Researcher: The target is ribonuclease P protein component from a Deltaproteobacteria bacterium: MASHDGLKCRKTLGKRERIHLERDFRRIFREGKRVHTAFFTVVLCPNSLGFRRVAVVVPKKVGKAVKRNRIKRLIREFFRLNKCRLKPSTDYIFVGHRGAEGLGYRQLEEILGVLFER

The starting binder is a nanobody: QVQLQESGGGLVQAGGSLRLSCAASGRTYIIYMMGWFRQAPGKEREFVATIDSRGGNTYYTDSVKGRFTISRDNAKNTVYLQMNSLKPDDTAVYYCAAMVSLYGSVSDPSAYKYWGQGTQVTVSS

Backbone model:
């Protein structure tokens, strides 16, 4: 995101920054580019909104709710803290895989840092 | 930082077998795929085989399909290449390589950030 007149990316995560609509999920999975990493697949799809949006998916096969919720929490924290370093005007679906619950935040940030723009 | 150490190379007669190992150390949790490339004298480094961090997806170049098997022991952060029915054309230095993320082709050496120093495999007729 280009900085303009002091408009900085805030380290928050509002409702409009979340992907809700089934048609948006279908579009992103259909048209999005996949980045595969050790514990995550990230689907990136341009939008025309001027801001980034996020969804986090951790399938039931990954583990019990406690494990899945920890993974989701870590991914949301990563996005909230780092969205200004990601490609702007883009929808992100993070898919968490088995084993991700064992990561600390710093390890997760290092893995997902492949998404940072230079 | 990730370090890769190959072992298992050597001299073998055509039709024989060898098993290569590659042990990863350091920040191994960042590794998405580990695999093998090879380079014969005067030739470009070529893709042989690769496996993802969970062992579910394996990829092979056509010339080794049915003869080579890649496998992974995640507890040891080690990848193995079982090479059977070896041919003189398999003679090369075999390099272990690791990638942290995949955008495109698993066979592109530029996708692999970390490399071992190589182990010589020589197949005599």
């Amino acid at each position: 995101m280009a900085s303009h007149d002091g408009l900085k990316c805030r380290k928050t995560l509002g409702k409009r920054e979340r992907i809700h609509l089934e048609r948006d999920f279908r579009r992103i999975f259909r048209e999005g580019k996949r980045v595969h990493t050790a514990f995550f697949t990230v689907v990136l799809c341009p939008n025309s909104l001027g801001f980034r949006r996020v969804a986090v998916v951790v399938p039931k096969k990954v583990g019990k709710a406690v494990k899945r919720n920890r993974i989701k929490r870590l991914i949301r924290e990563f996005f909230r803290l780092n969205k200004c370093r990601l490609k702007p005007s883009t929808d992100y679906i993070f898919v968490g895989h088995r084993g991700a619950e064992g990561l600390g935040y710093r390890q997760l940030e290092e893995i997902l840092g492949v998404l940072f723009e230079r | 930082q990730v370090q890769l150490q190959e072992s298992g190379g050597g001299l073998v007669q055509a039709g024989g077998s060898l098993r290569l190992s590659c042990a990863a150390s350091g920040r191994t949790y960042i590794i998405y795929m580990m695999g093998w490339f090879r380079q014969a004298p005067g030739k470009e480094r070529e893709f042989v085989a690769t496996i993802d961090s969970r062992g579910g997806n394996t990829y092979y170049t056509d010339s080794v399909k049915g003869r080579f098997t890649i496998s992974r022991d995640n507890a040891k952060n080690t990848v193995y290449l079982q090479m059977n029915s070896l041919k003189p054309d398999d003679t090369a230095v075999y390099y272990c390589a690791a990638m942290v993320s995949l955008y495109g082709s698993v066979s592109d050496p530029s996708a692999y950030k970390y490399w071992g120093q190589g182990t010589q495999v020589t197949v005599s007729s």

Where do they meet?

Modeller: The site spans a target strand from Arg34 to Thr37, a loop with Ala38 and Phe39, and a helix carrying Gln107, Glu110, Ile111, Val114 and Leu115. Numbering is sequential along each chain, with no antibody scheme. All structures and outcomes here are model predictions, so experiments could differ.

Researcher: Take the binder with histidine in place of Tyr32 and glutamate in place of Arg54. Tyr32, in CDR1, rests on target His36, Thr37 and Ala38. Arg54, in CDR2, touches target His97 and hydrogen-bonds to the Ala38 backbone.

Modeller: Predicted affinity falls sharply, and no reliable pose emerges. The smaller ring or the reversed charge could be responsible.

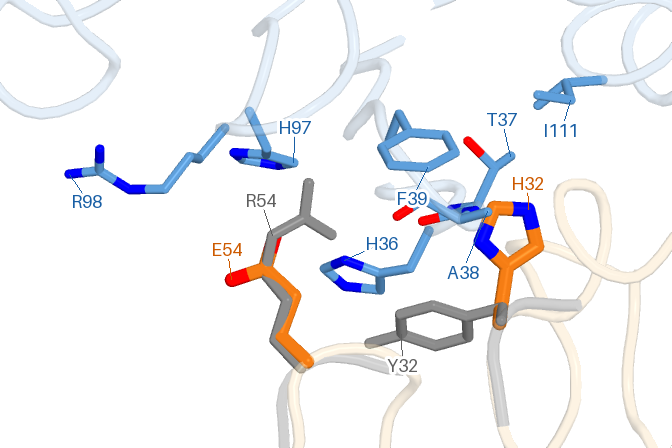
Y32H and R54E overlaid on the earlier pose near target His36, Ala38 and His97, with old side chains gray, new ones orange and target residues blue. Each close-up shows one of several predicted models, with close polar atoms joined by dashes; the text follows the consensus of the predictions, so the two can differ.

Researcher: What about arginine in place of Asn57 and alanine in place of Ser101? Asn57 has no stable contact; Ser101, in CDR3, lies against target Val114.

Modeller: This variant outperforms in silico and becomes the working design. Arg57 makes no lasting contact, while Ala101 still meets Val114. Binder Tyr103 gains a hydrogen bond to the Val114 backbone, and binder Ile30 leaves target Glu110. A methyl group plausibly suits valine better than a hydroxyl, though neither mutation is tested alone.

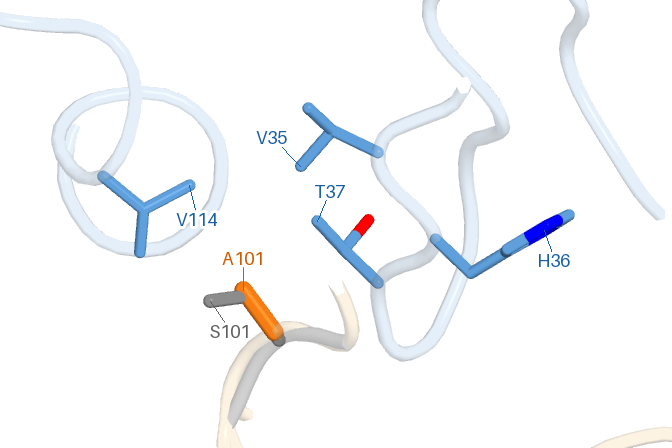
S101A beside target Val114 and Val35.

Researcher: And asparagine in place of both Ser53, which grazes target Ala38, and Ala101, on Val114?

Modeller: It comes out far behind in the prediction. Asn53 hydrogen-bonds to the Ala38 backbone and Asn101 still touches Val114, but binder Arg54 loses its Ala38 packing and a hydrogen bond it had formed with His97. A polar amide may sit poorly against valine, or Asn53 may disturb its neighbor.

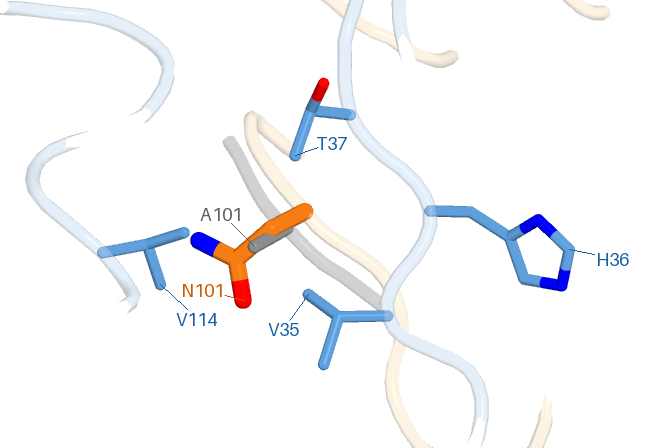
A101N beside target Val114 and Val35.

Researcher: Consider aspartate in place of Tyr29 and methionine in place of Leu102. Tyr29 covers target Gln107, Glu110 and Ile111, hydrogen-bonding to Glu110. Leu102 leans on target His36, and their backbones share a hydrogen bond.

Modeller: The calculation strongly disfavors this pair. Met102 keeps both His36 interactions, but Asp29 only brushes the target, and binder Lys113 and Tyr114 now engage Glu110. Losing the ring and putting an acid near glutamate is the likelier cost.

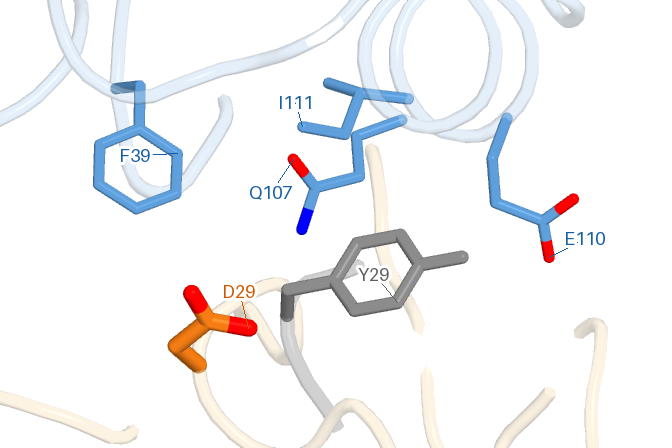
Y29D near target Gln107, Glu110 and Ile111.

Researcher: Suppose we put threonine in place of Tyr32 and glutamine in place of Leu102, both of which touch target His36.

Modeller: Predicted affinity falls. Gln102 preserves the His36 contacts. Thr32 hydrogen-bonds to the backbone of Thr37 and Ala38 but packs only against Thr37, and binder Arg54 again loses its Ala38 packing and His97 hydrogen bond. The new polar bonds apparently don't repay the lost packing.

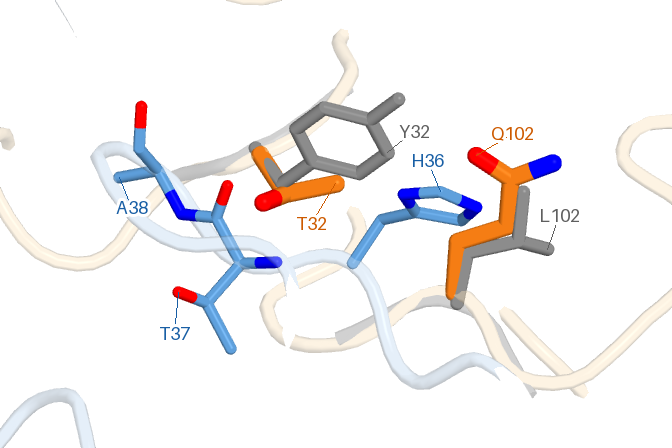
Y32T and L102Q against target His36, Thr37 and Ala38.

Researcher: How about tryptophan in place of Tyr32 and alanine in place of Arg54? Tyr32 spans target His36 to Ala38; Arg54 touches Ala38 and His97 and hydrogen-bonds to Thr41 and His97.

Modeller: The variant underperforms badly in silico. Trp32 keeps His36 and Thr37 but misses Ala38, and Ala54 has no lasting contact. Removing arginine's reach probably hurts, and the larger ring may fit less well.

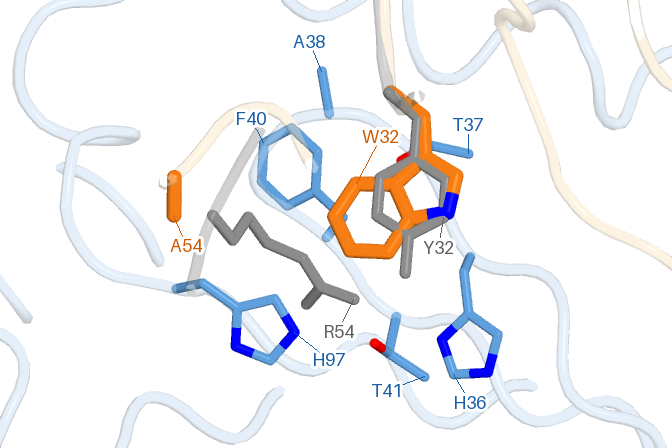
Y32W and R54A near target His36, Ala38, Thr41 and His97.

Researcher: Then isoleucine in place of Arg27, which forms a salt bridge with target Glu110, and leucine in place of Tyr32, over His36 to Ala38?

Modeller: That comes out behind in the prediction. Leu32 touches the same residues as tyrosine, while Ile27 hardly reaches Glu110. The missing salt bridge is the visible loss, though leucine may also cover the strand less well than a flat ring.

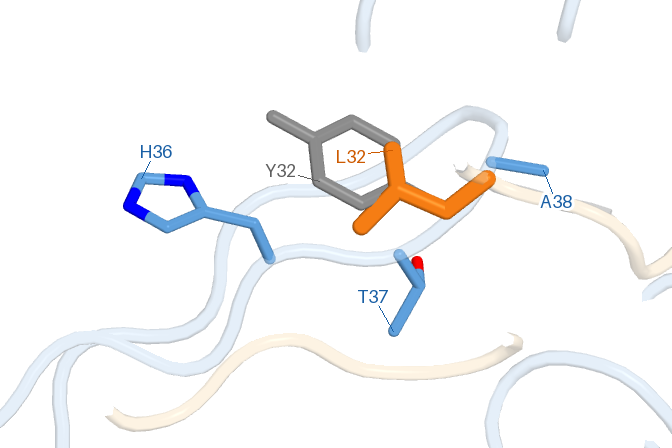
Y32L against target His36, Thr37 and Ala38.

Researcher: What happens with asparagine in place of Tyr32 and lysine in place of Arg54, the residues covering target His36 to Ala38 and bonding to Thr41 and His97?

Modeller: The calculation disfavors it. Asn32 hydrogen-bonds to the His36 backbone but packs only against Thr37, and Lys54 just skims His97. Lysine keeps the charge, so arginine's length and broad hydrogen-bonding tip may matter, alongside the lost ring.

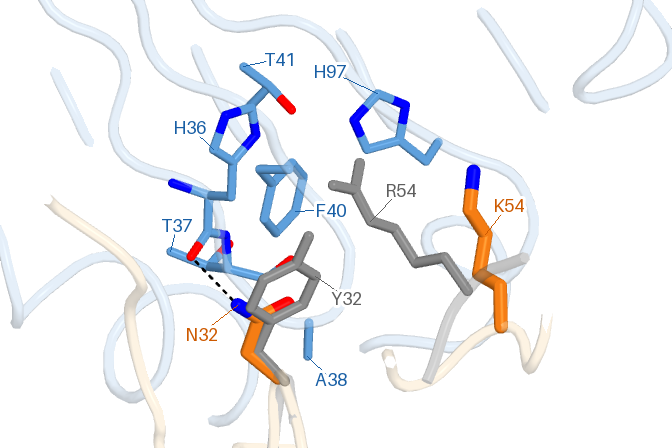
Y32N and R54K near target His36, Thr37 and His97.

Researcher: Take isoleucine in place of Tyr29, which lies on the target helix, with alanine in place of Ser53, at the edge of target Ala38.

Modeller: Predicted affinity drops steeply. The pose shifts: Ala53 meets Ala38, Ile29 loses steady contact, and binder Ile31 moves onto Glu110 and Ile111. Binder Tyr32 abandons the strand to hydrogen-bond with Glu110. This suggests Tyr29 helps fix the nanobody's position.

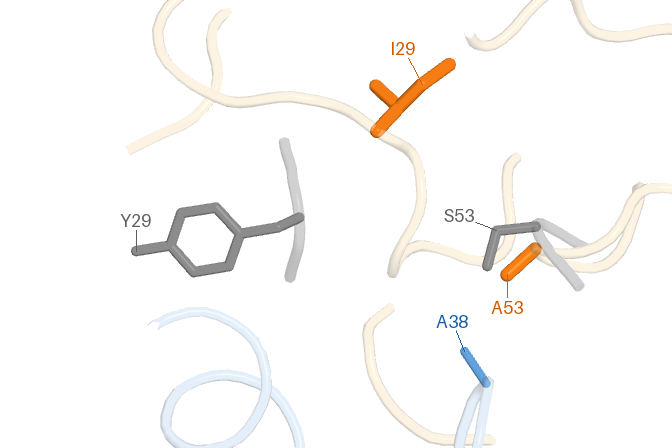
Y29I and S53A with target Ala38, the old binder overlaid on the new pose.

Researcher: And phenylalanine in place of Tyr32, on target His36 to Ala38, with glycine in place of Ser53, which grazes Ala38?

Modeller: The prediction is essentially level, so the working design stays. Phe32 keeps tyrosine's packing, and Gly53 has no stable contact. Both hydroxyls look dispensable when the ring remains.

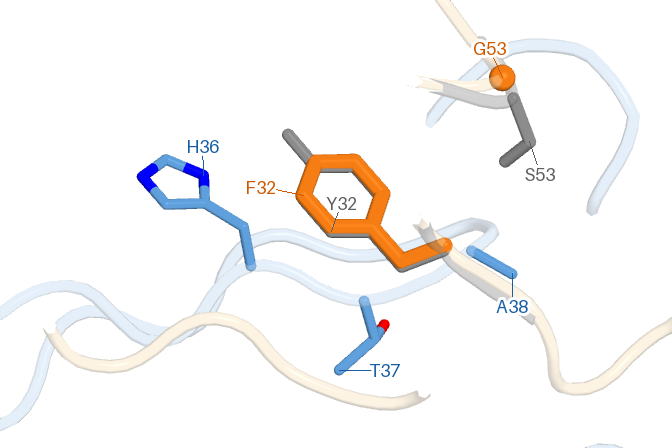
Y32F and S53G near target His36, Thr37 and Ala38.

Researcher: Consider tyrosine in place of Val100 and valine in place of Leu102. Val100 lightly touches target His36 to Ala38 and Val114; Leu102 packs and pairs backbones with His36.

Modeller: This one falls far behind in the prediction. Tyr100 rests on Val114. Val102 keeps the backbone bond but loses the packing against His36. Valine may be too short there, or tyrosine too bulky between strand and helix.

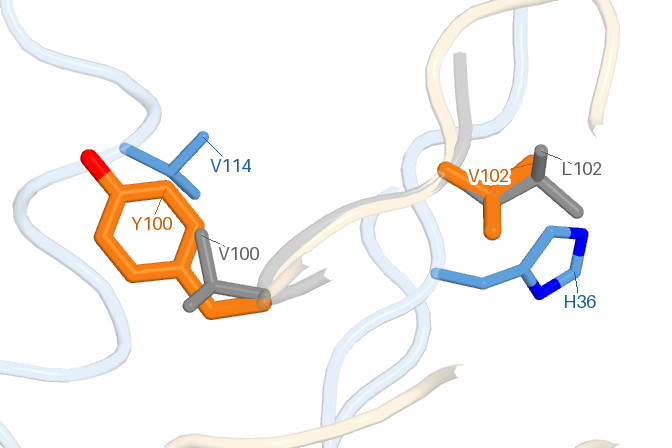
V100Y and L102V near target His36 and Val114.

Researcher: What of isoleucine in place of Asp52 and arginine in place of Tyr103? Asp52 has no lasting contact; Tyr103 lies on target Val35 and hydrogen-bonds to the Val114 backbone.

Modeller: Predicted affinity rises, and both mutations enter the working design. Arg103 keeps both interactions, Ile52 has no steady partner, and binder Arg54 moves from Ala38 and His97 to target Phe39. The contacts don't clearly explain the gain. Arginine may suit a backbone carbonyl, or removing Asp52 may free Arg54.

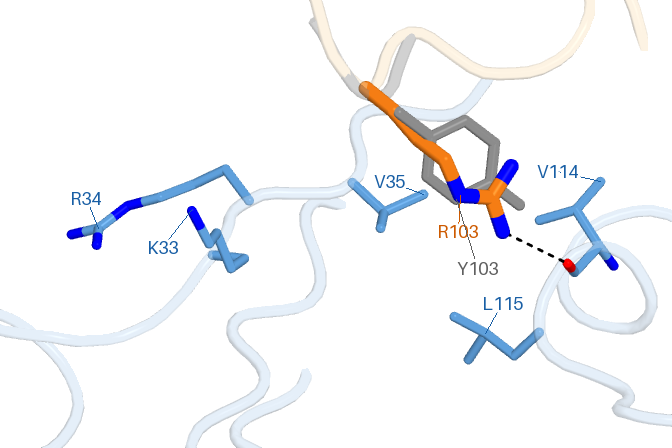
Y103R near target Val35, Val114 and Leu115.

Researcher: Suppose isoleucine goes in place of Tyr32, over target His36 to Ala38, and lysine in place of Arg103, which bridges Val35 and Val114.

Modeller: It underperforms by a wide margin in silico. Ile32 misses His36, Lys103 keeps Val35 but loses the Val114 hydrogen bond, and binder Tyr29 no longer packs against Glu110. Tyrosine and arginine both made that Val114 bond, so reach may matter more than charge at 103.

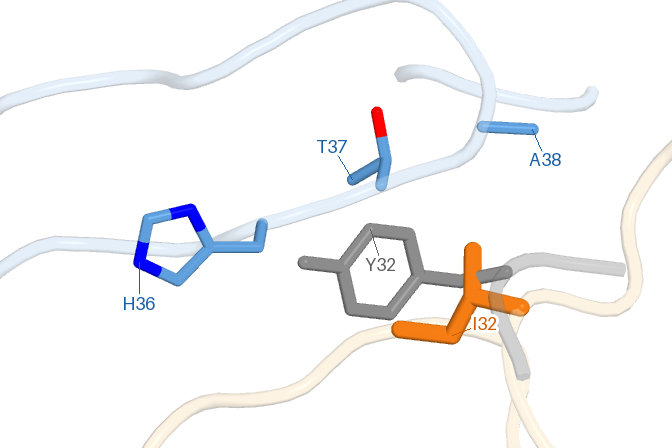
Y32I near target His36, Thr37 and Ala38.

Researcher: How about leucine in place of Ile30, which touches target Ile111, and alanine in place of Met99, which has no stable contact?

Modeller: Predicted affinity hardly moves, and neither is kept. Leu30 touches both Glu110 and Ile111, Ala99 stays clear, and binder Arg54 trades Phe39 for His97. Either hydrophobic residue seems adequate at 30.

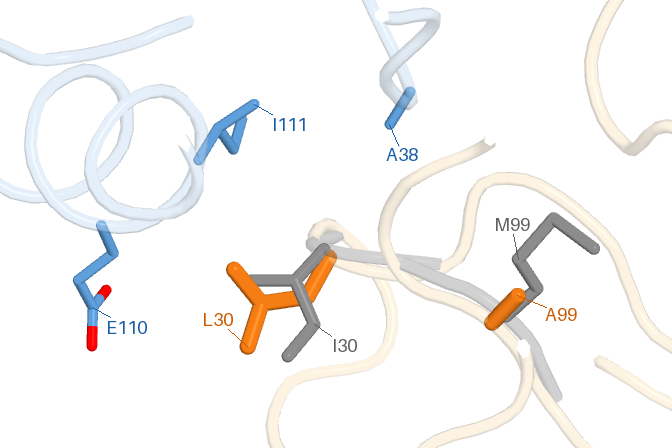
I30L and M99A near target Glu110 and Ile111.

Researcher: Then asparagine in place of Ala101, on target Val114, and glycine in place of Leu102, on His36?

Modeller: The calculation heavily disfavors them. The pose changes: Asn101 loses steady contact, and Gly102 only brushes Ala38 and Ile111, without the His36 backbone bond. Glycine's flexibility and missing side chain could loosen that pairing, though Asn101 also appeared in an earlier poor variant.

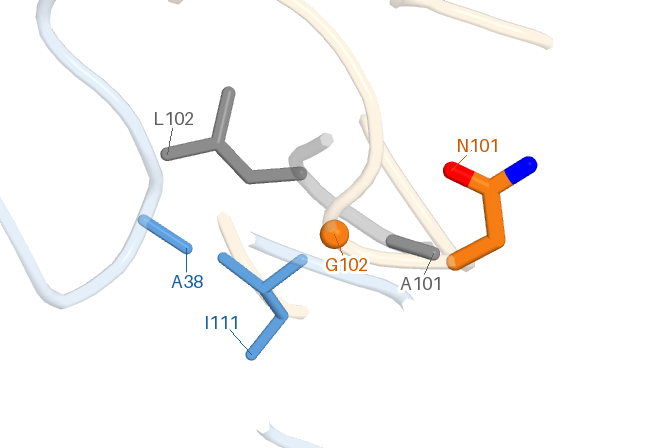
A101N and L102G with target Ala38 and Ile111, the old binder overlaid on the new pose.

Researcher: And lysine in place of Arg54, now against target Phe39, with glutamine in place of Val100, which skims the strand and Val114?

Modeller: Predicted affinity falls a long way. There is no trustworthy pose, so contacts can't explain it. Lysine may again be a poor substitute, or glutamine may be unwelcome in a fairly nonpolar spot.

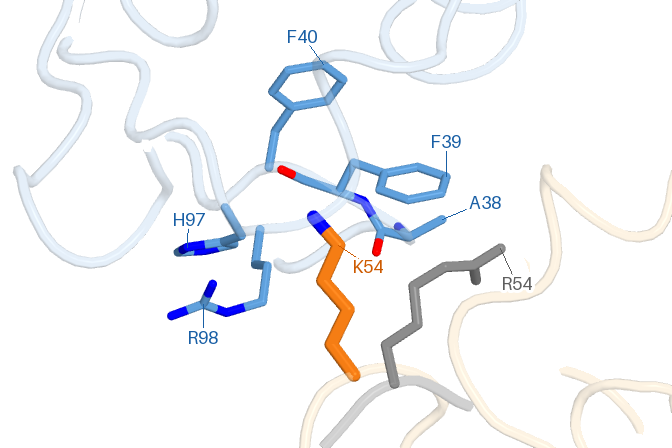
R54K overlaid on the earlier pose near target Phe39 and His97.

Researcher: What about leucine in place of Ile30, on target Ile111, with glycine in place of binder Ser110, which has no lasting contact?

Modeller: They tie with the working design in silico, so it stays. Leu30 again adds target Glu110, and binder Gly110 makes no steady contact. That extra packing appears to add little.

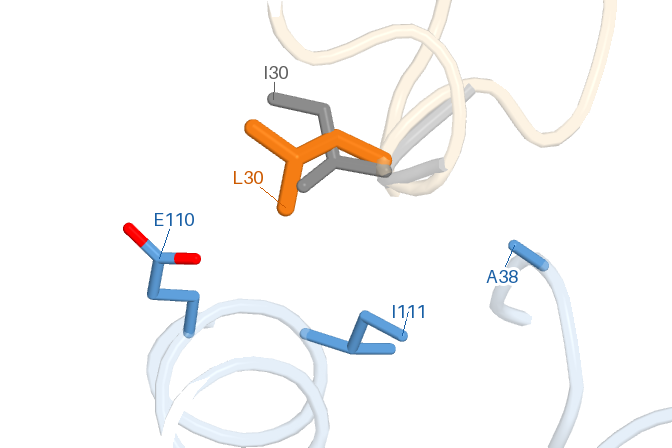
I30L beside target Glu110 and Ile111.

Researcher: Which design is best overall?

Modeller: The one carrying Ile52, Arg57, Ala101 and Arg103. It comes out far ahead of the start in the prediction, with a confidently modelled interface: QVQLQESGGGLVQAGGSLRLSCAASGRTYIIYMMGWFRQAPGKEREFVATIISRGGRTYYTDSVKGRFTISRDNAKNTVYLQMNSLKPDDTAVYYCAAMVALRGSVSDPSAYKYWGQGTQVTVSS

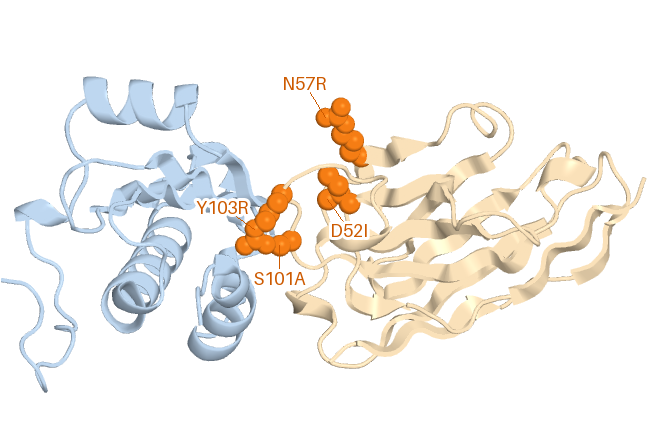
The final complex, target pale blue and binder pale orange, with side chains that differ from the start as orange spheres.

Researcher: So what does this target want?

Modeller: Mutations came in pairs, so individual roles are inferred. Against the target helix, the predictions favor binder Arg27 for the Glu110 salt bridge, Tyr29 for packing and hydrogen bonding, and isoleucine or leucine at 30. Along the strand, they favor tyrosine or phenylalanine at 32 and Leu102 paired with His36. They also favor a small alanine at 101 against Val114, arginine at 103 reaching that residue's backbone, and Arg54 beside the loop, although its partners vary. Ile52 and Arg57 accompany the gains without steady contact.

The predictions argue against an acid near Glu110, swapping either tyrosine's ring for a small or aliphatic side chain, lysine for the arginines at 54 and 103, asparagine at 101, and larger residues at 100. New hydrogen bonds that come at the expense of packing are also disfavored.